User: The target is the large ribosomal subunit protein bL9 from Candidatus Jorgensenbacteria, possibly just one domain of it: MKIILLNDVKGLGRKEDVKEVKDGYARNFLLPRKLAEPATAAAVARVASLKARRAQEREKHLTRAAAEVEKLAAIPLQFHARAGEKGELFGSVTAEDIATLLKERGIAEVREVRMTPLRALGEHAVELDFGEGIKKTVTVTVLRAE

The starting design is an 88-residue minibinder: HLTREERREKKRELRIQLIILLIQFDDANPKQKKQIIKELRKVLKELAKVAPGSPALKRLVKKYKPESPKEKEKFVKEVKKYLKEDKD

Predicted complex (target, then binder):
Amino acid sequence: MKIILLNDVKGLGRKEDVKEVKDGYARNFLLPRKLAEPATAAAVARVASLKARRAQEREKHLTRAAAEVEKLAAIPLQFHARAGEKGELFGSVTAEDIATLLKERGIAEVREVRMTPLRALGEHAVELDFGEGIKKTVTVTVLRAE
Amino acid sequence: HLTREERREKKRELRIQLIILLIQFDDANPKQKKQIIKELRKVLKELAKVAPGSPALKRLVKKYKPESPKEKEKFVKEVKKYLKEDKD
Repeated sequence: MKIILLNDVKGLGRKEDVKEVKDGYARNFLLPRKLAEPATAAAVARVASLKARRAQEREKHLTRAAAEVEKLAAIPLQFHARAGEKGELFGSVTAEDIATLLKERGIAEVREVRMTPLRALGEHAVELDFGEGIKKTVTVTVLRAE
Repeated sequence: HLTREERREKKRELRIQLIILLIQFDDANPKQKKQIIKELRKVLKELAKVAPGSPALKRLVKKYKPESPKEKEKFVKEVKKYLKEDKD
């Protein structure tokens, strides 16, 4: 019996794999537990279409991310914040603040900004996660607001 | 034995591998850059098998054995150019 896995099944395959299995294994274990569905022609075509769409979106994201990584060296990442005499910020510069600035500078493919809030003036290293294991460390400069 | 659809899917997978390697190249040290060039050449050879009608790809695979840092940077630029121009 041909089935499409709905979840990863150890020893059998990964989600969305088409597998040939014993009918009893499908009827008594996989299908009742919603671990698989029957591999009808329509179901196989639907899964293939979903996989193709995801792969296309992944390539589009990565192509844009590659262009953005190249631009980052030329983009100043600066914040102006109020600070005390010793350079301590009255508030903080958060990951959300940096994500907003990045979008304003045309950097839209960052999936996560990994940092602790910035609480001092000066240069700070911040990690940008573009997904797909692609990470880039950038320098964010916090300047004293006038 | 690959169908047209399977060839298209394989081409997309290989193009994704190229993009990831190119991004990794920018931050790599010299040892890592050497390994990334080796992997890029390997992926390009596989891509040539599924896209045999690409003269640009064939030239890229055959003509480049980059040894110096400058040659490696030029090779990477040409792979990026190939990906930009080959959107189909």

How does it sit?

Reply: The binder's first helix lies along a target helix. Binder Arg12 rests on target Ala55, Gln56 and Glu59, and both it and Arg15 form salt bridges with Glu59. Binder Ile16, Ile19 and Ile20 gather around target Leu62, while Ile23 meets target Ala66 and Ile134. Binder Asp27 pairs with target Lys136, and Lys80, on the fourth helix, with target Glu70.

All structures and outcomes here are computed, and no experiment supports them. Each trial edits the parent, the best design so far, and is compared with it.

User: What happens with R15H and K80A?

Reply: The pair is predicted to be very harmful. It removes the binder's salt bridges to target Glu59 and Glu70, and no reliable pose emerges. Histidine is mostly neutral and alanine uncharged, so lost charge pairing is a plausible cause.

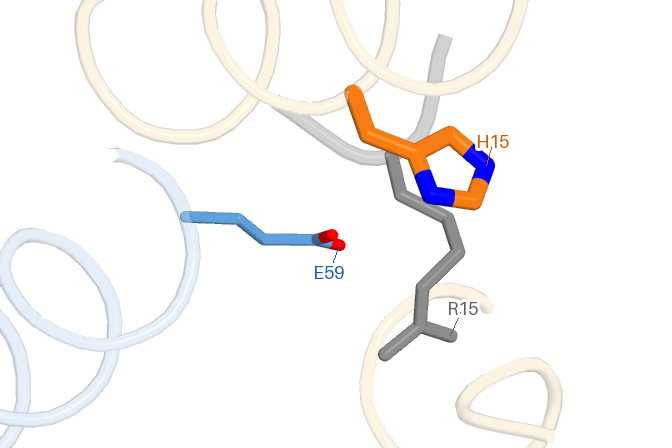
R15H beside target Glu59, with the old side chain gray, the new one orange and target residues blue. Dashes in these pictures mark polar contacts in a single prediction; the text follows the consensus of the predictions, so the two can differ.

User: And R15N alone?

Reply: That edit is computed to be unfavorable, and the binder's placement becomes uncertain. Short, neutral asparagine cannot replace the salt bridge to target Glu59, suggesting that arginine's reach and charge matter here.

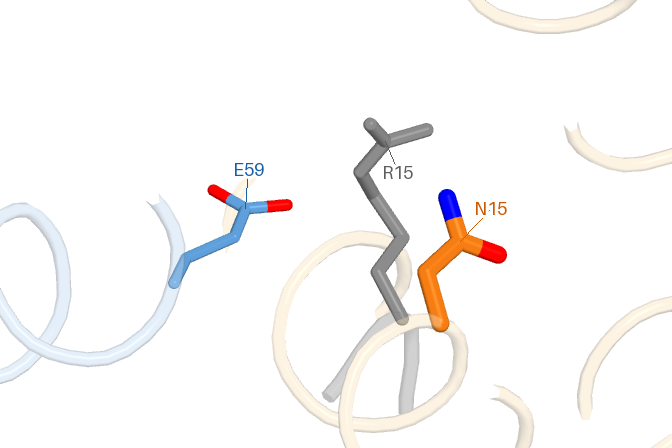
R15N near target Glu59.

User: What about I16Q with I20Y?

Reply: Together they are predicted to be strongly harmful. Both isoleucines touch target Leu62 in the parent. A polar amide and a bulky ring may suit that hydrophobic patch poorly, but without a dependable pose neither can be singled out.

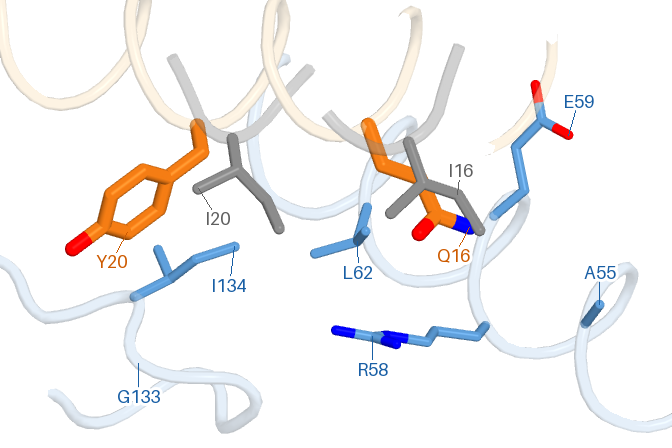
I16Q and I20Y with target Arg58, Glu59, Leu62 and Ile134.

User: How do R12Q, R15K and I23L fare?

Reply: This set is computed to be highly unfavorable. It alters both arginines that pair with target Glu59 and reshapes the side chain against target Ala66 and Ile134. The resulting pose is too uncertain to show which change matters.

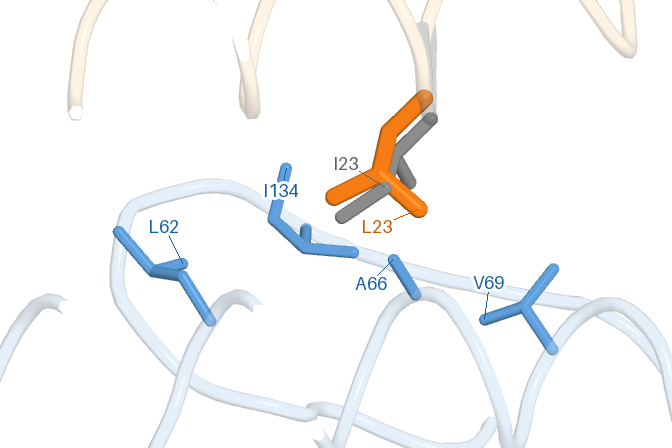
I23L among target Leu62, Ala66, Val69 and Ile134.

User: What do R15A and I20T do?

Reply: They are predicted to be very harmful, leaving no trustworthy pose. Alanine gives up the salt bridge to target Glu59, and threonine offers target Leu62 less hydrophobic surface. Either loss could contribute.

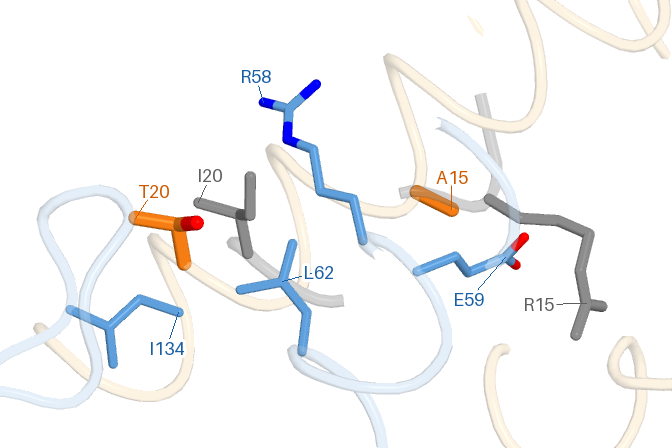
I20T and R15A with target Arg58, Glu59, Leu62 and Ile134.

User: How about R12K and I16R?

Reply: The combination is computed to be strongly unfavorable, with the placement again unresolved. Lysine keeps the charge that pairs with target Glu59, but Arg16 replaces hydrophobic packing with a positive charge near target Arg58, which might repel it.

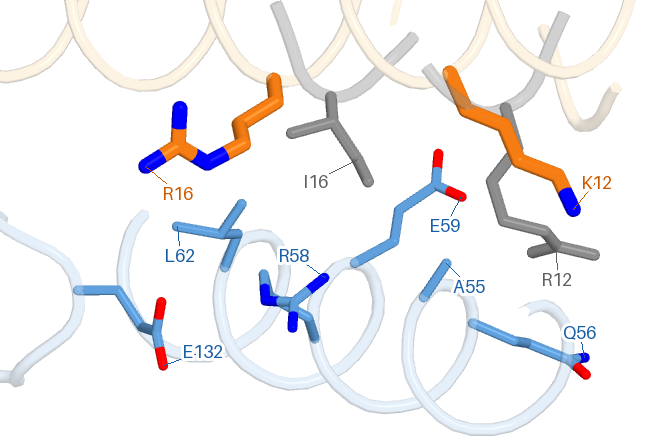
I16R and R12K with target Gln56, Arg58, Glu59 and Leu62.

User: What does R12Y do?

Reply: It is predicted to be very helpful, and this design becomes the parent. Like arginine, tyrosine lies against target Ala55, Gln56 and Glu59, but it trades the salt bridge for a hydrogen bond to Gln56. Binder Glu5 also gains contact with target Ala48 and Ser49, and binder Glu9 with target Lys51. The flat ring may seat this end of the helix better than a flexible arginine does.

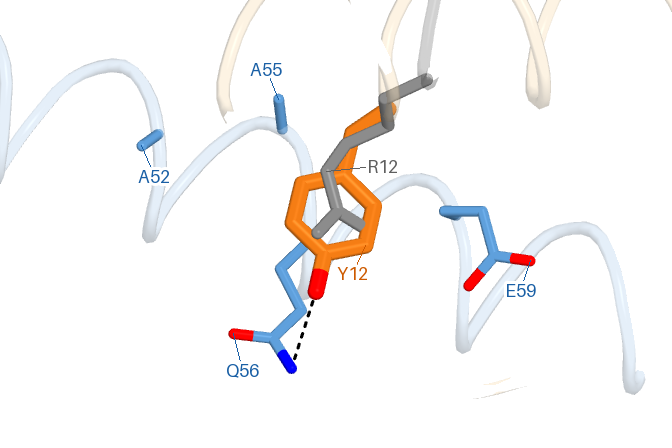
R12Y against target Ala52, Ala55, Gln56 and Glu59.

User: And L57A with D86N?

Reply: These are computed to be favorable, and both carry forward. Position 57 is in the binder's third helix and 86 in a loop. Neither touches the target steadily before or after, so the contacts leave the gain unexplained.

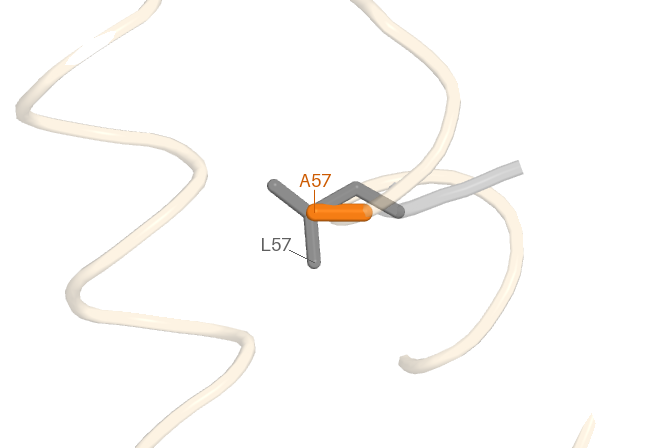
L57A, with no target residue near enough to draw.

User: What comes of I16A, D26S and K87R?

Reply: The trio is predicted to be helpful and joins the parent. Ala16 only grazes target Arg58, Glu59 and Leu62, where isoleucine sat firmly. Ser26 removes a negative charge near target Glu70, and Arg87, in a loop, brushes target Thr63. Binder Ile19 gains contact with Thr63, while Ile20 loses target Ile134. Less repulsion or less crowding could explain the gain, but no edit is isolated.

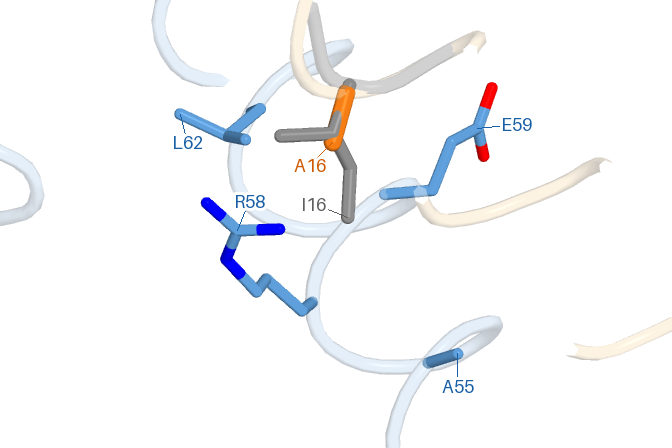
I16A facing target Ala55, Arg58, Glu59 and Leu62.

User: What about Y12F?

Reply: It is predicted to be harmless but no real improvement, so the parent keeps Tyr12. Phenylalanine covers the same target residues, Ala55, Gln56 and Glu59, without the hydrogen bond. The ring therefore seems to matter more than the hydroxyl.

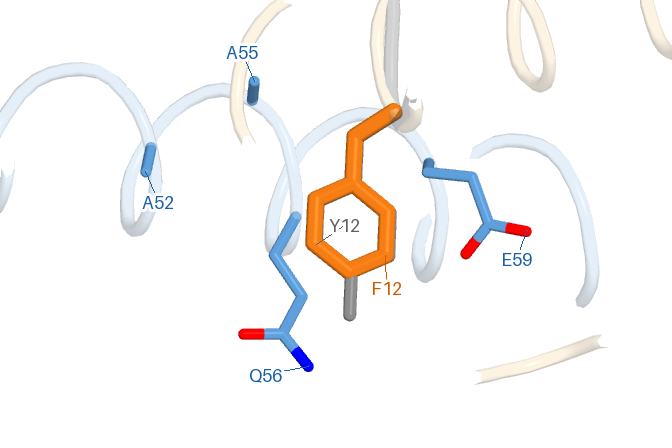
Y12F beside target Ala52, Ala55, Gln56 and Glu59.

User: And E5Q?

Reply: This edit is computed to be neutral, and Glu5 stays. Glutamine rests on target Ala48 and Ser49 just as glutamate does, so the negative charge appears dispensable.

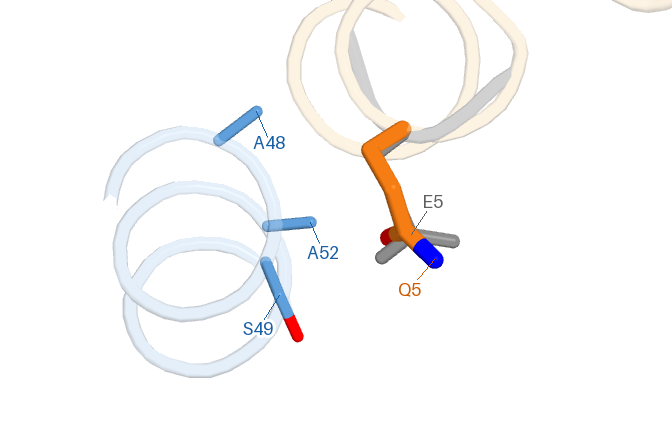
E5Q next to target Ala48, Ser49 and Ala52.

User: How do Y12R and I23L fare?

Reply: Jointly they are predicted to be very harmful. Arg12 restores a salt bridge to target Glu59, and Leu23 adds target Val69 to Ala66 and Ile134. However, binder Glu5 loses target Ser49, and binder Arg8 loses both its contact with target Ala52 and its hydrogen bond to Gln56. That end of the helix appears to loosen.

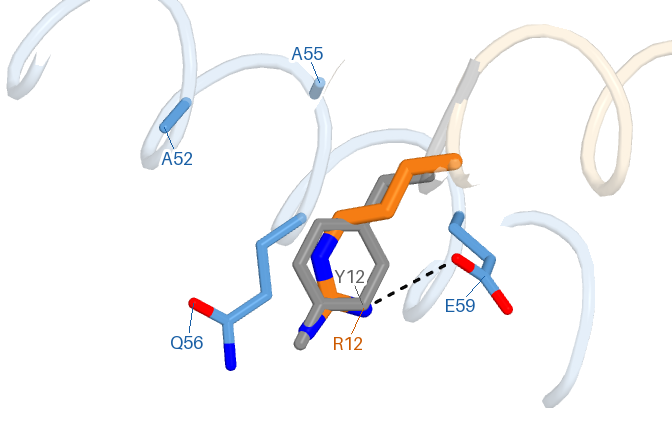
Y12R with target Ala52, Ala55, Gln56 and Glu59.

User: What happens with E6K and A16Q?

Reply: They are computed to be strongly unfavorable. Position 6 has no lasting target contact either way. Gln16 hydrogen-bonds to target Arg58 and the backbone of Ala55, and touches Leu62, while binder Glu9 gains a salt bridge to target Lys51. Yet binder Glu5 again loses target Ser49, and Arg8 loses target Ala52 and Gln56. The longer side chain may win local bonds at the expense of the helix's overall fit.

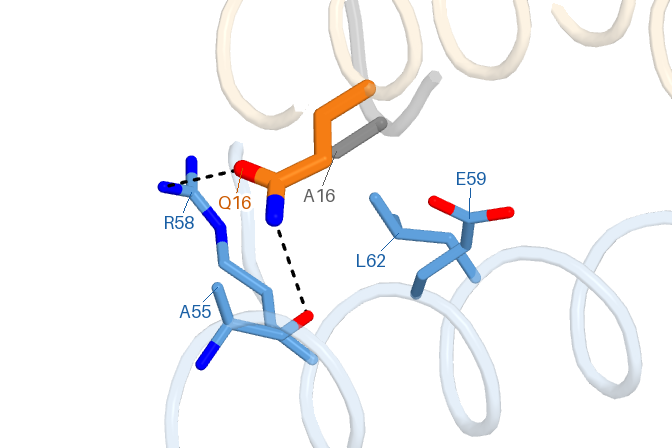
A16Q among target Ala55, Arg58, Glu59 and Leu62.

User: What about E13Q, A16K and I20A?

Reply: A very harmful effect is predicted. Gln13 loses glutamate's faint contact with target Ala55 and Arg58. Lys16 reaches target Leu62 and forms a salt bridge with Glu132, while Ala20 leaves Leu62 and only skims target Gly133 and Ile134. The pose shifts: binder Glu5 and Glu9 pair with target Lys51 and Arg58, but contacts with target Ala48, Ser49 and Ala52 are lost. The new salt bridges apparently fail to make up for that packing.

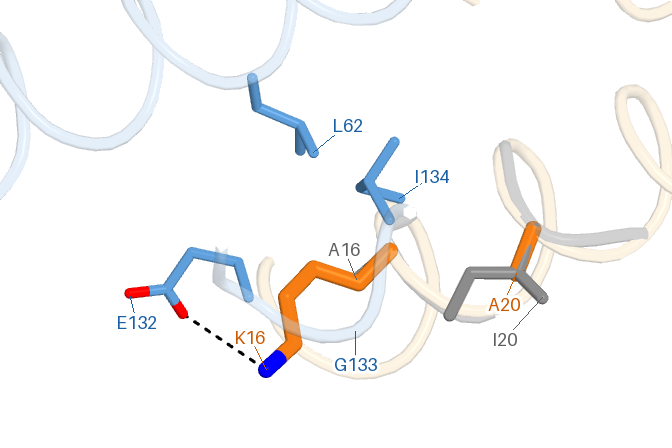
A16K and I20A with target Leu62, Glu132 and Ile134, the old binder laid onto the new pose.

User: And E9F, I19R and K80Y?

Reply: These are computed to be unfavorable. Phe9 adds target Ala55 to Lys51 and Ala52. Arg19 stays against target Leu62 and Thr63, hydrogen-bonding to Thr63 and pairing with Glu59. Tyr80 gives up the salt bridge to target Glu70, and binder Tyr12 loses contact with Glu59. Those losses, or placing a charge beside Leu62, may outweigh the additions.

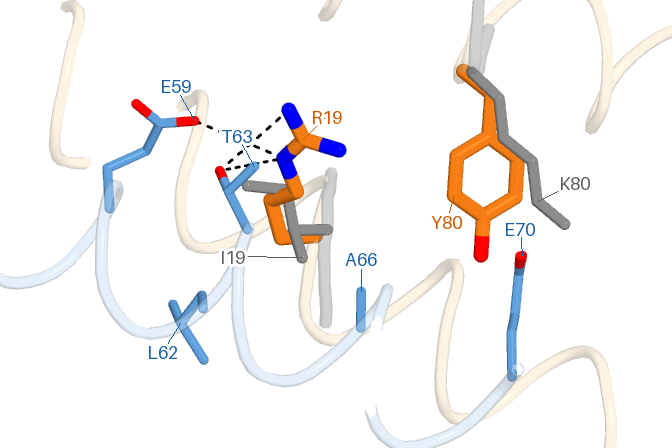
I19R and K80Y with target Glu59, Leu62, Thr63 and Glu70.

User: What does Y12R do alone?

Reply: It is predicted to be harmful, so the parent stands. Arg12 touches target Ala55 and Gln56 but loses Glu59 and the hydrogen bond. Binder Glu5 again loses target Ser49, and Arg8 loses target Ala52 and Gln56, supporting the idea that the ring seats this end. The drop is smaller than with I23L included, which suggests Leu23 carries its own cost.

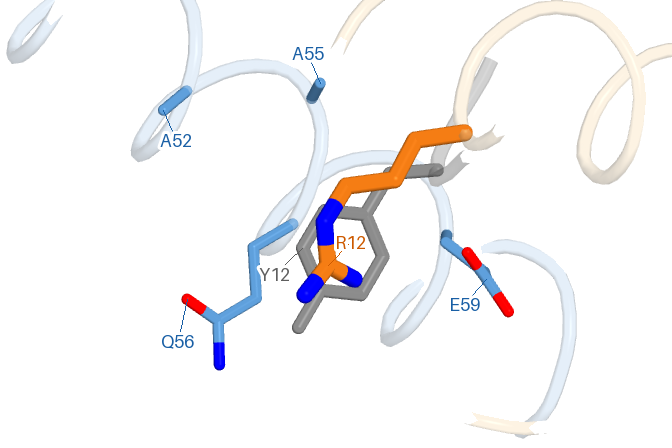
Y12R near target Ala52, Ala55, Gln56 and Glu59.

User: Which design is best overall?

Reply: The one carrying R12Y, I16A, D26S, L57A, D86N and K87R. It is computed to be far more favorable than the start, with a confidently predicted interface: HLTREERREKKYELRAQLIILLIQFSDANPKQKKQIIKELRKVLKELAKVAPGSPAAKRLVKKYKPESPKEKEKFVKEVKKYLKENRD

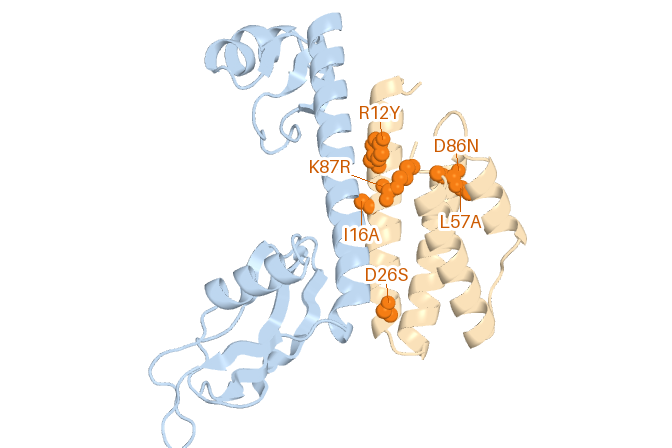
The final complex, target pale blue and binder pale orange, with side chains that differ from the start as orange spheres.

User: What does this target want from a binder?

Reply: The predictions favor a helix with an aromatic ring at binder position 12, tyrosine or phenylalanine, over target Ala55, Gln56 and Glu59. Nearby, binder Glu5, Arg8 and Glu9 cover the target from Ala48 to Gln56, with glutamine equally acceptable at 5. Binder Arg15 is favored opposite target Glu59.

The best design also has a small residue at 16, isoleucines at 19, 20 and 23 against target Leu62, Ala66 and Ile134, and no negative charge at 26. Binder Asp27 and Lys80 pair with target Lys136 and Glu70. Support for these is less direct, since none changes alone.

The predictions argue against replacing the ring at 12 with arginine or giving up Arg15 and, more tentatively, against long polar side chains at 16 or leucine at 23. Extra hydrogen bonds and salt bridges are not expected to help when they come at the cost of packing along the helix.